The target was large ribosomal subunit protein uL10, from bacteria: MTKGEDDMPKTKEQKGAVIDKLTSELKGTEFGVLTDFQGLSMSNLDDFRKKAREQGVKYTAVKSSLFDIAAKHAGLSGVQTAKTGKSYALAYGGQDEVSIAKLVHQFAKGSDNKVHIALGIVNGEVVPAETVTQLALLPSQKELLARVVGSLNAPASNFVYALNWNLQSFYNVIKAIQAKG

The starting design was a 93-residue helical minibinder: LAGNERAMRALQAMHRRIRRRYANVGREIDRLAREGYDPDDVRRVRRAWERSARDADALYERMYASLLQTFRDWDFKLMVRNVERRRAAARRQ

Computed backbone of the complex, before any changes:
Amino acid sequence: MTKGEDDMPKTKEQKGAVIDKLTSELKGTEFGVLTDFQGLSMSNLDDFRKKAREQGVKYTAVKSSLFDIAAKHAGLSGVQTAKTGKSYALAYGGQDEVSIAKLVHQFAKGSDNKVHIALGIVNGEVVPAETVTQLALLPSQKELLARVVGSLNAPASNFVYALNWNLQSFYNVIKAIQAKG
Amino acid sequence: LAGNERAMRALQAMHRRIRRRYANVGREIDRLAREGYDPDDVRRVRRAWERSARDADALYERMYASLLQTFRDWDFKLMVRNVERRRAAARRQ
């Protein structure tokens, strides 16, 4: 039933409705990543959509000319995807900007250079692709907390144990020297 | 932020405490030399003590650098969330 609807030319009213929907979604999106892609297999796309859905992330193809208009209406500056000759998709939803960035970065990295991060949207502002990549390389919030706790506890414990043993050994040696002479 | 600074101060305070204990050992070794104990024994323990003190400082430096990098990663994540700072940076172009 539904494939025929996607193939139909859109009227001016249908394009306006798409723009209005995208504008609303962009205004409501706390964390999003726009990607470009070329030559991606349907199987690879479906696999990624399944992984994204498991994390509450939607990955939706967007028509570049309509996306540029919607971004402008949402108050986003510097978005120009029309006439690049590329196909675009928007990842949005999920828990936070790091989780979405990691998900998309891993997809792009495993895509044999078919998918690239174009930009990110964080709390209603555009961030460059480099920022999204840097976010993807951060440890998760749980991992950052674990590193902070582990760095305080494990290094402090190792520092204390190794050095207390050494200090006790030095006092024992000093006592042994005194006993000889 | 206050938690981060507290953690760094605790590590620094622990390092200062360990350095004082090494200094106490150093003074005891100096006393052995002054009181005329076997010079070969005093030299051996002094060399071992110097190496151990250097290793303790090196370990501290590695722990300090690791902890500082962890806080920088955390601060970067928070900076991205702060829309006002990104807006100010964009306007300065």

The site followed a largely hydrophobic helical stretch of the target from Leu144 to Ile177, and included a neighbouring patch where Val122, Leu135 and Leu138 lay among the acidic Glu97 and Glu125. Nothing was measured in the laboratory: all structures and effects on binding were computed. Each candidate was built on the template, meaning the best design so far, and compared with it.

## Candidate 1: positions 7 and 81

Ala7→Arg in the binder's first helix was paired with Arg81→Lys in its second. The starting design could not be placed reliably on the target, so its contacts were unknown. Predicted binding was essentially unchanged, the placement remained uncertain, and neither replacement was kept.

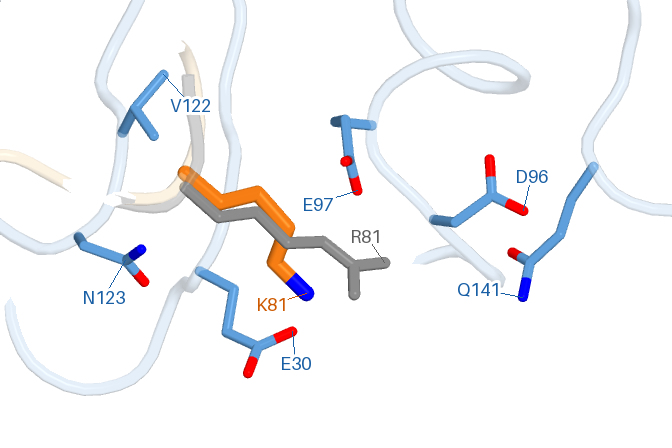
Arg81→Lys, with the old side chain gray, the new one orange, and target residues including Glu97, Asn123 and Gln141 blue. Each close-up shows one of several predicted models, with close polar atoms joined by dashes; the discussion ignores those that don't recur across predictions.

## Candidate 2: positions 22 and 28

Tyr22→Trp and Glu28→Trp put bulky rings at first-helix positions with no established partners. The pair was predicted to be damaging and was dropped. No dependable pose was available to explain why.

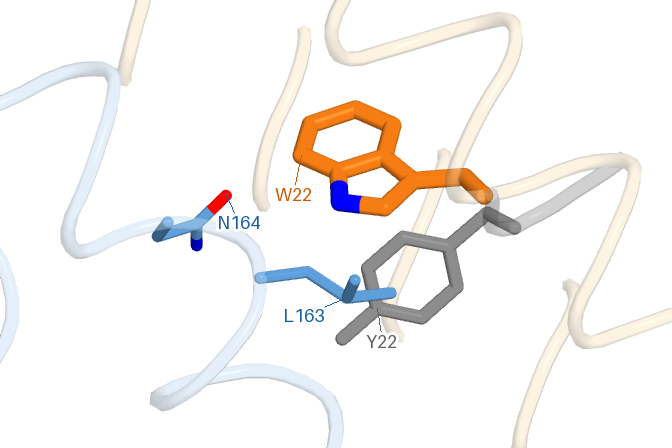
Tyr22→Trp near target Leu163 and Asn164, with the old binder overlaid on the new pose.

## Candidate 3: position 86

Arg86→Lys exchanged one positive side chain for another in the third helix, where contacts were likewise unknown. The replacement was predicted to be tolerated, but the binder's placement stayed unresolved and the template stood.

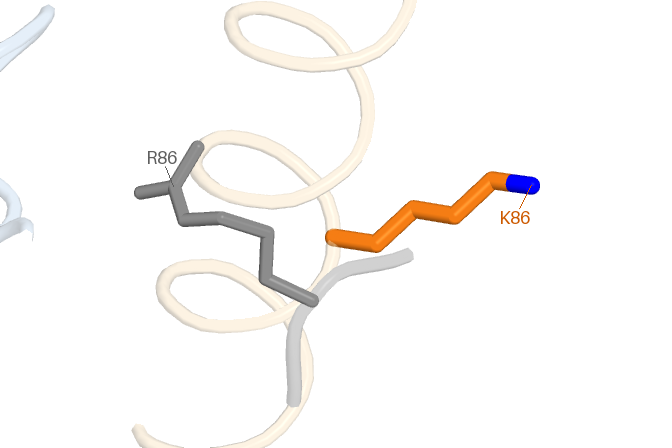
Arg86→Lys, with the old binder overlaid on the new pose and no target residue near enough to draw.

## Candidate 4: positions 25, 38 and 73

Val25→Trp in the first helix, Asp38→Gln in a loop and Asp73→Trp in the second helix all replaced residues without known contacts. Predicted binding was weaker, and the starting design remained the template. With the pose still uncertain, the cause could not be traced.

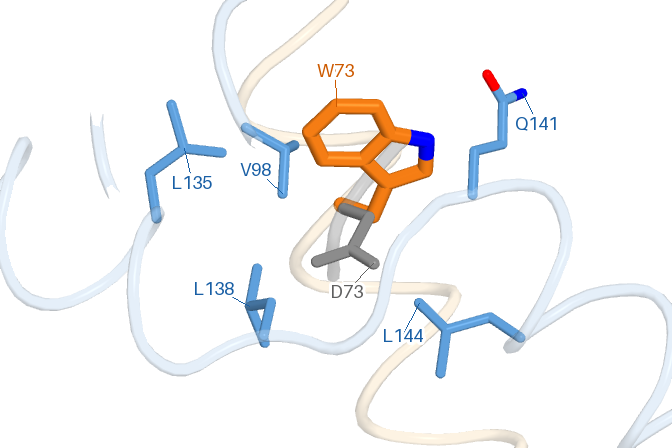
Asp73→Trp near target Leu138, Gln141 and Leu144, with the old binder overlaid on the new pose.

## Candidate 5: positions 7 and 83

Ala7→Arg returned, now with Val83→Pro in the third helix; neither old residue had an assignable partner. Predicted binding was stronger, and this became the template. The binder now had a defined pose, with Arg7 against target Leu152 and Pro83 against target Glu125. Since Arg7 had brought no gain in candidate 1, proline's restriction of the backbone may have mattered more, but it was not tested alone.

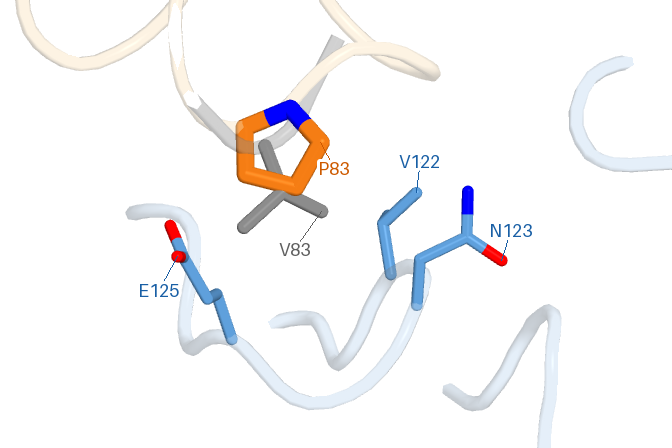
Val83→Pro beside target Val122, Asn123 and Glu125.

## Candidate 6: position 59

Leu59→Phe enlarged a second-helix residue resting on target Phe159. Predicted binding held level, so leucine stayed. The new ring also met target Phe159, but binder Met14 and Met63 lost touch with it, suggesting that packing was merely redistributed.

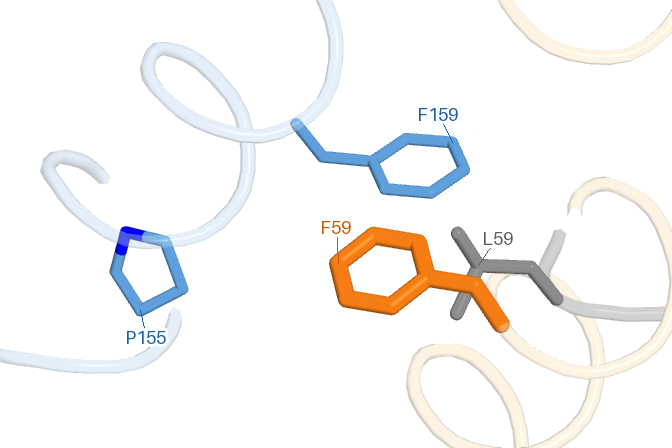
Leu59→Phe beside target Pro155 and Phe159.

## Candidate 7: position 73

Asp73→Gln neutralized a residue that touched target Leu138 and formed a salt bridge with target Arg147. This was predicted to be advantageous and was carried forward. Glutamine gave up the bridge, kept Leu138 and reached target Pro139 and Leu144, while binder Arg86 gained contact with target Glu125. In this template, a longer, uncharged side chain may have fitted the nonpolar surroundings better.

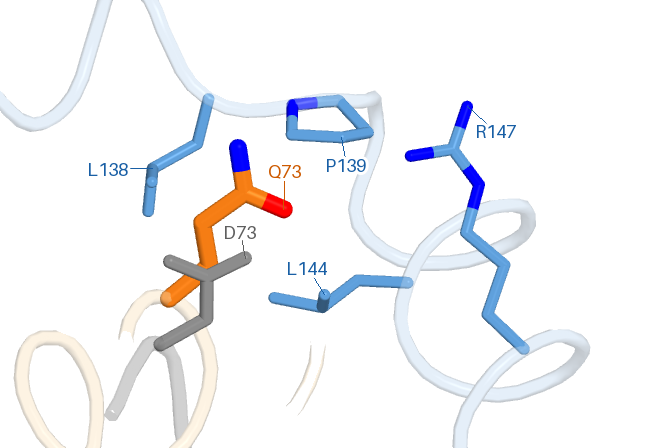
Asp73→Gln among target Leu138, Pro139, Leu144 and Arg147.

## Candidate 8: positions 77 and 81

Lys77→Tyr and Arg81→Tyr replaced second-helix residues that both formed salt bridges with target Glu97. Lys77 also hydrogen-bonded to target Gln141, and Arg81 had a backbone hydrogen bond with target Asn123. The pair was predicted to be tolerated, and the template was unchanged. Tyr77 kept the Gln141 bond and lay against target Leu138 and Leu144, while Tyr81 met target Glu97 and Val122. Added packing plausibly offset the lost charge pairs.

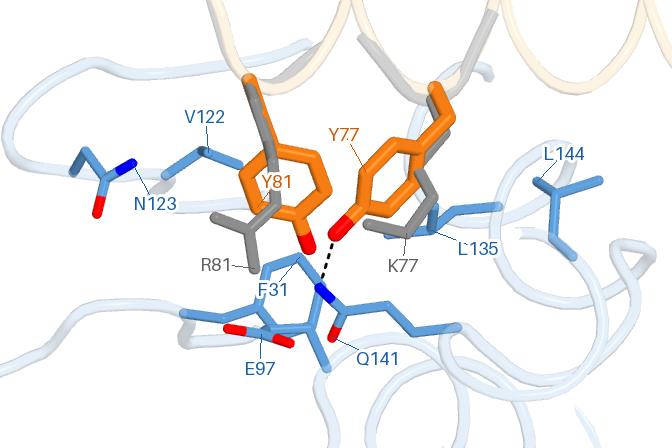
Lys77→Tyr and Arg81→Tyr near target Glu97, Val122, Gln141 and Leu144.

## Candidate 9: position 14

Met14→Ala shortened a first-helix side chain that touched target Ala156, Phe159 and Val160. The candidate showed stronger predicted binding and became the template. Alanine retained only Ala156, but binder Leu11 and His15 now reached target Phe159, and binder Ile18 reached target Val160. Removing bulk probably let the helix settle more snugly.

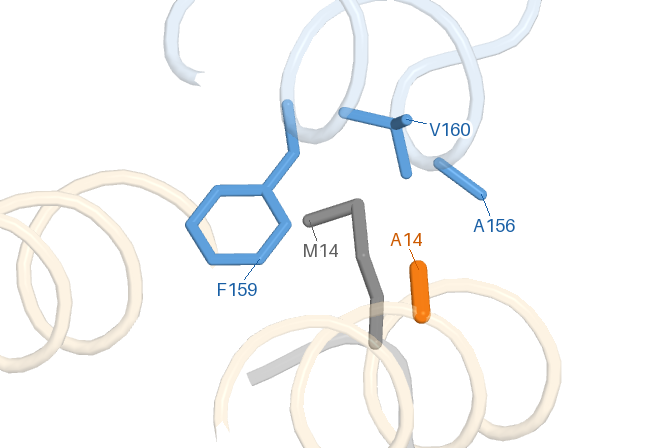
Met14→Ala facing target Ala156, Phe159 and Val160.

## Candidate 10: positions 71, 73 and 77

Phe71→Tyr, the reversal Gln73→Asp and Lys77→Leu came together in the second helix. On the target, Phe71 had touched Ser151; Gln73 had touched Leu138, Pro139 and Leu144; and Lys77 had engaged Glu97, Val98 and Gln141. The combination was predicted to be advantageous, and all three entered the template.

Tyr71 stayed on Ser151, and Asp73 kept both target leucines. Leu77 gave up lysine's polar bonds and lay against target Glu97 and Leu138, while binder Arg81 took up a hydrogen bond to Gln141. That rearrangement may have compensated for losing glutamine, though no single replacement could be credited.

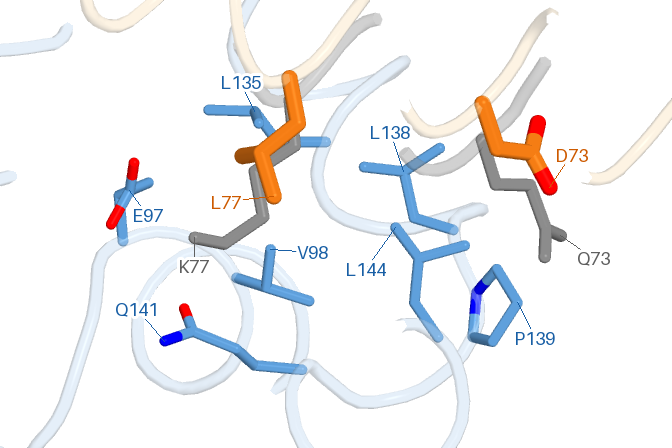
Lys77→Leu and Gln73→Asp near target Glu97, Leu138, Gln141 and Leu144.

## Candidate 11: positions 21 and 76

Arg21→Lys altered a first-helix residue that hydrogen-bonded to target Asn164 and touched Leu167. Phe76→Asn removed a second-helix ring seated on target Gln134, Leu135 and Leu138. Predicted binding was far weaker, and both were discarded. Lys21 kept only Leu167, Asn76 made no lasting contact, and binder Leu59 lost target Leu163. Stripping the hydrophobic patch of its ring was a likely cause, although the missing hydrogen bond could also have contributed.

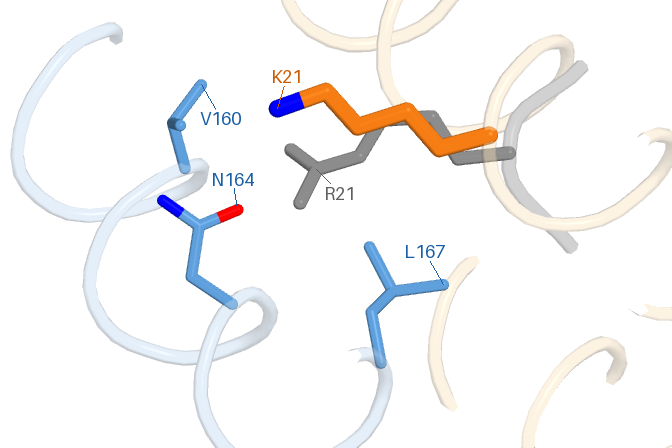
Arg21→Lys beside target Val160, Asn164 and Leu167.

## Candidate 12: position 7

Arg7→Glu reversed the charge of a residue lying against target Leu152. Predicted binding scarcely moved, and arginine was retained. Glutamate touched target Pro155 instead, suggesting that positive charge was not essential here.

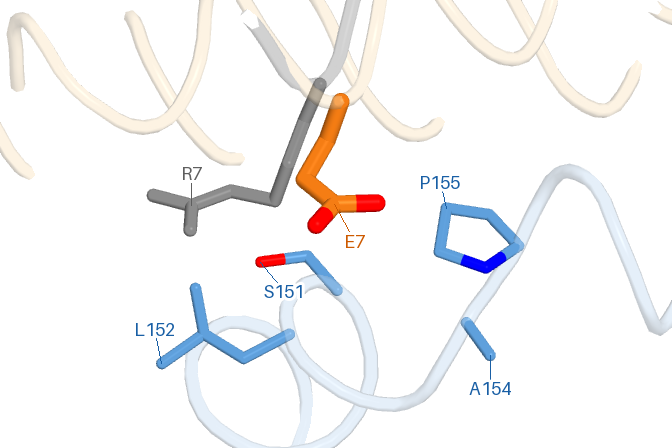
Arg7→Glu near target Ser151, Leu152, Ala154 and Pro155.

## Candidate 13: position 77

Leu77→Tyr placed a ring where leucine had met target Glu97 and Leu138. It was predicted to be tolerated but was not adopted. Tyrosine added target Val98 and Leu144 and hydrogen-bonded to Gln141. However, binder Asp73 lost Leu144 and binder Arg81 lost its Gln141 bond, so the ring apparently took over its neighbours' interactions.

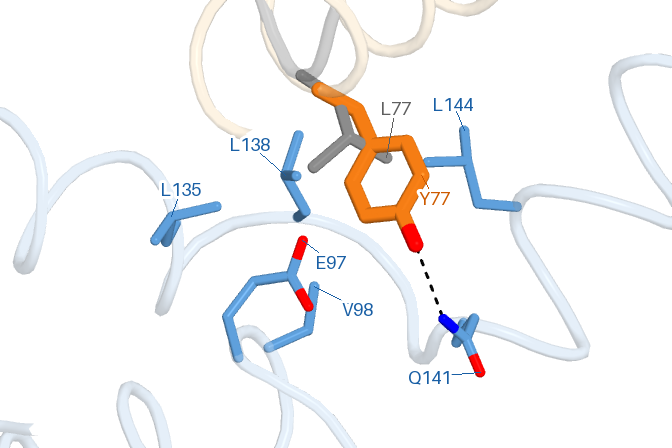
Leu77→Tyr among target Glu97, Val98, Leu138, Gln141 and Leu144.

## Candidate 14: positions 4 and 25

Asn4→Leu and Val25→Ile made the first helix more hydrophobic. Asn4 had no persistent partner, whereas Val25 sat against target Phe170 and Tyr171. Weaker predicted binding left the template in place. Leu4 reached target Ser151 and Leu152, Ile25 added target Leu167, and binder Arg7 gained contacts, but binder Tyr71 lost Ser151. Crowding was possible, though the contacts did not clearly explain the decline.

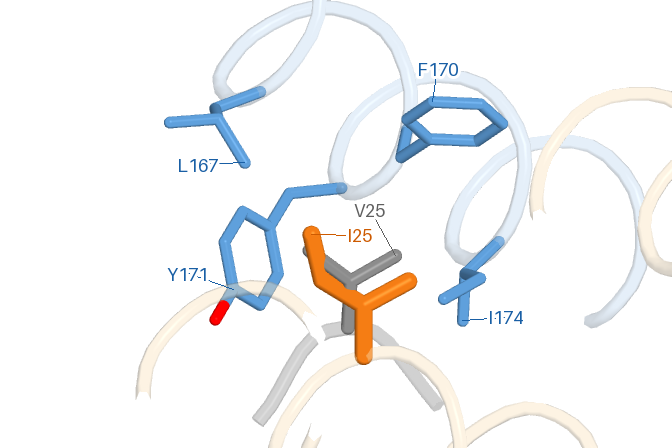
Val25→Ile facing target Leu167, Phe170, Tyr171 and Ile174.

## Candidate 15: positions 22 and 81

Tyr22→Arg replaced a ring resting on target Leu167, and Arg81→Met replaced the polar partner of target Glu97 and Gln141. Together they were predicted to be damaging, and neither was kept. Arg22 still touched Leu167, while Met81 met target Glu97 and Val122 without the salt bridge or hydrogen bond. Despite gains elsewhere, binder Leu11, Ala14 and Leu59 lost contacts around target Phe159. Either the missing polar bonds or this looser packing might have been responsible.

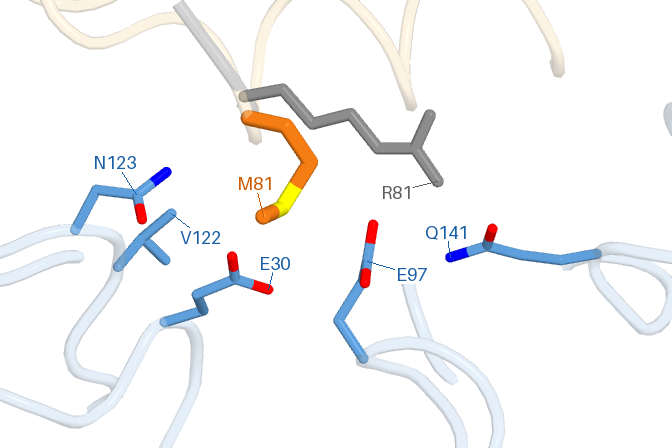
Arg81→Met near target Glu97, Val122, Asn123 and Gln141.

## Candidate 16: position 10

Ala10→Ile enlarged a first-helix residue that only grazed target Ala156. Predicted binding was much the same, so alanine stayed. Isoleucine also just brushed Ala156, suggesting a peripheral position, and binder Arg86 lost contact with target Val127.

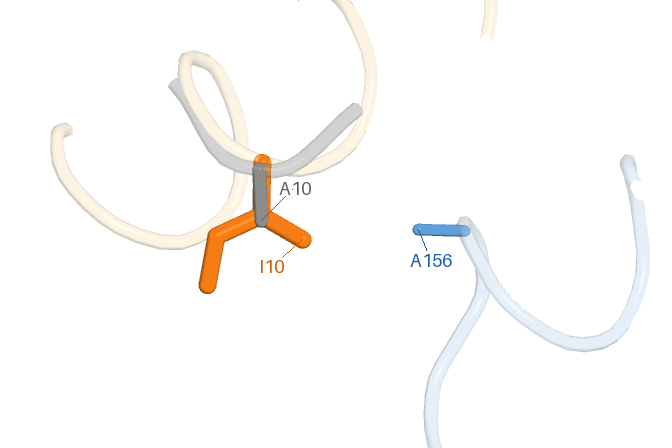
Ala10→Ile beside target Ala156.

## The best design and what the target favored

Candidate 10 ranked highest in the series: LAGNERRMRALQAAHRRIRRRYANVGREIDRLAREGYDPDDVRRVRRAWERSARDADALYERMYASLLQTYRDWDFLLMVRNPERRRAAARRQ

It carried Ala7→Arg, Met14→Ala, Phe71→Tyr, Lys77→Leu and Val83→Pro. Its predicted binding was far stronger than the starting design's, and its interface was modelled with confidence.

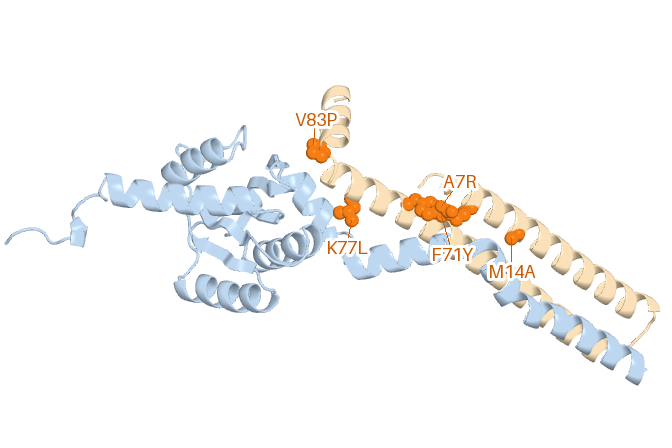
The final complex, with the target pale blue, the binder pale orange and side chains that differ from the start as orange spheres.

The predictions favored a long, closely fitted hydrophobic face. Binder Leu11, Ile18, Leu59, Tyr60 and Met63 surrounded target Phe159, with a small residue preferred at binder position 14. Binder Val25, Ile29, Leu32, Val45 and Trp49 covered the target from Phe170 to Ile177. At the other end, binder Trp74, Phe76 and Val80 covered the region around target Leu135, Leu138 and Leu144. Many of these positions were never varied, so their roles rested on modelled contacts alone.

The favored polar links joined binder Arg21 to target Asn164, binder Arg81 to target Glu97 and Gln141, and binder Arg86 and Arg87 to target Glu125, beside the binder's Pro83. Binder position 77 accepted leucine or tyrosine, and position 7 accepted either charge.

The predictions argued most strongly against losing the Phe76 ring together with Arg21, and also against pairing Arg22 with Met81 or Leu4 with Ile25. Extra bulk at binder positions 10, 59 and 77 brought no predicted gain, and at the latter two it displaced contacts that neighbours already made.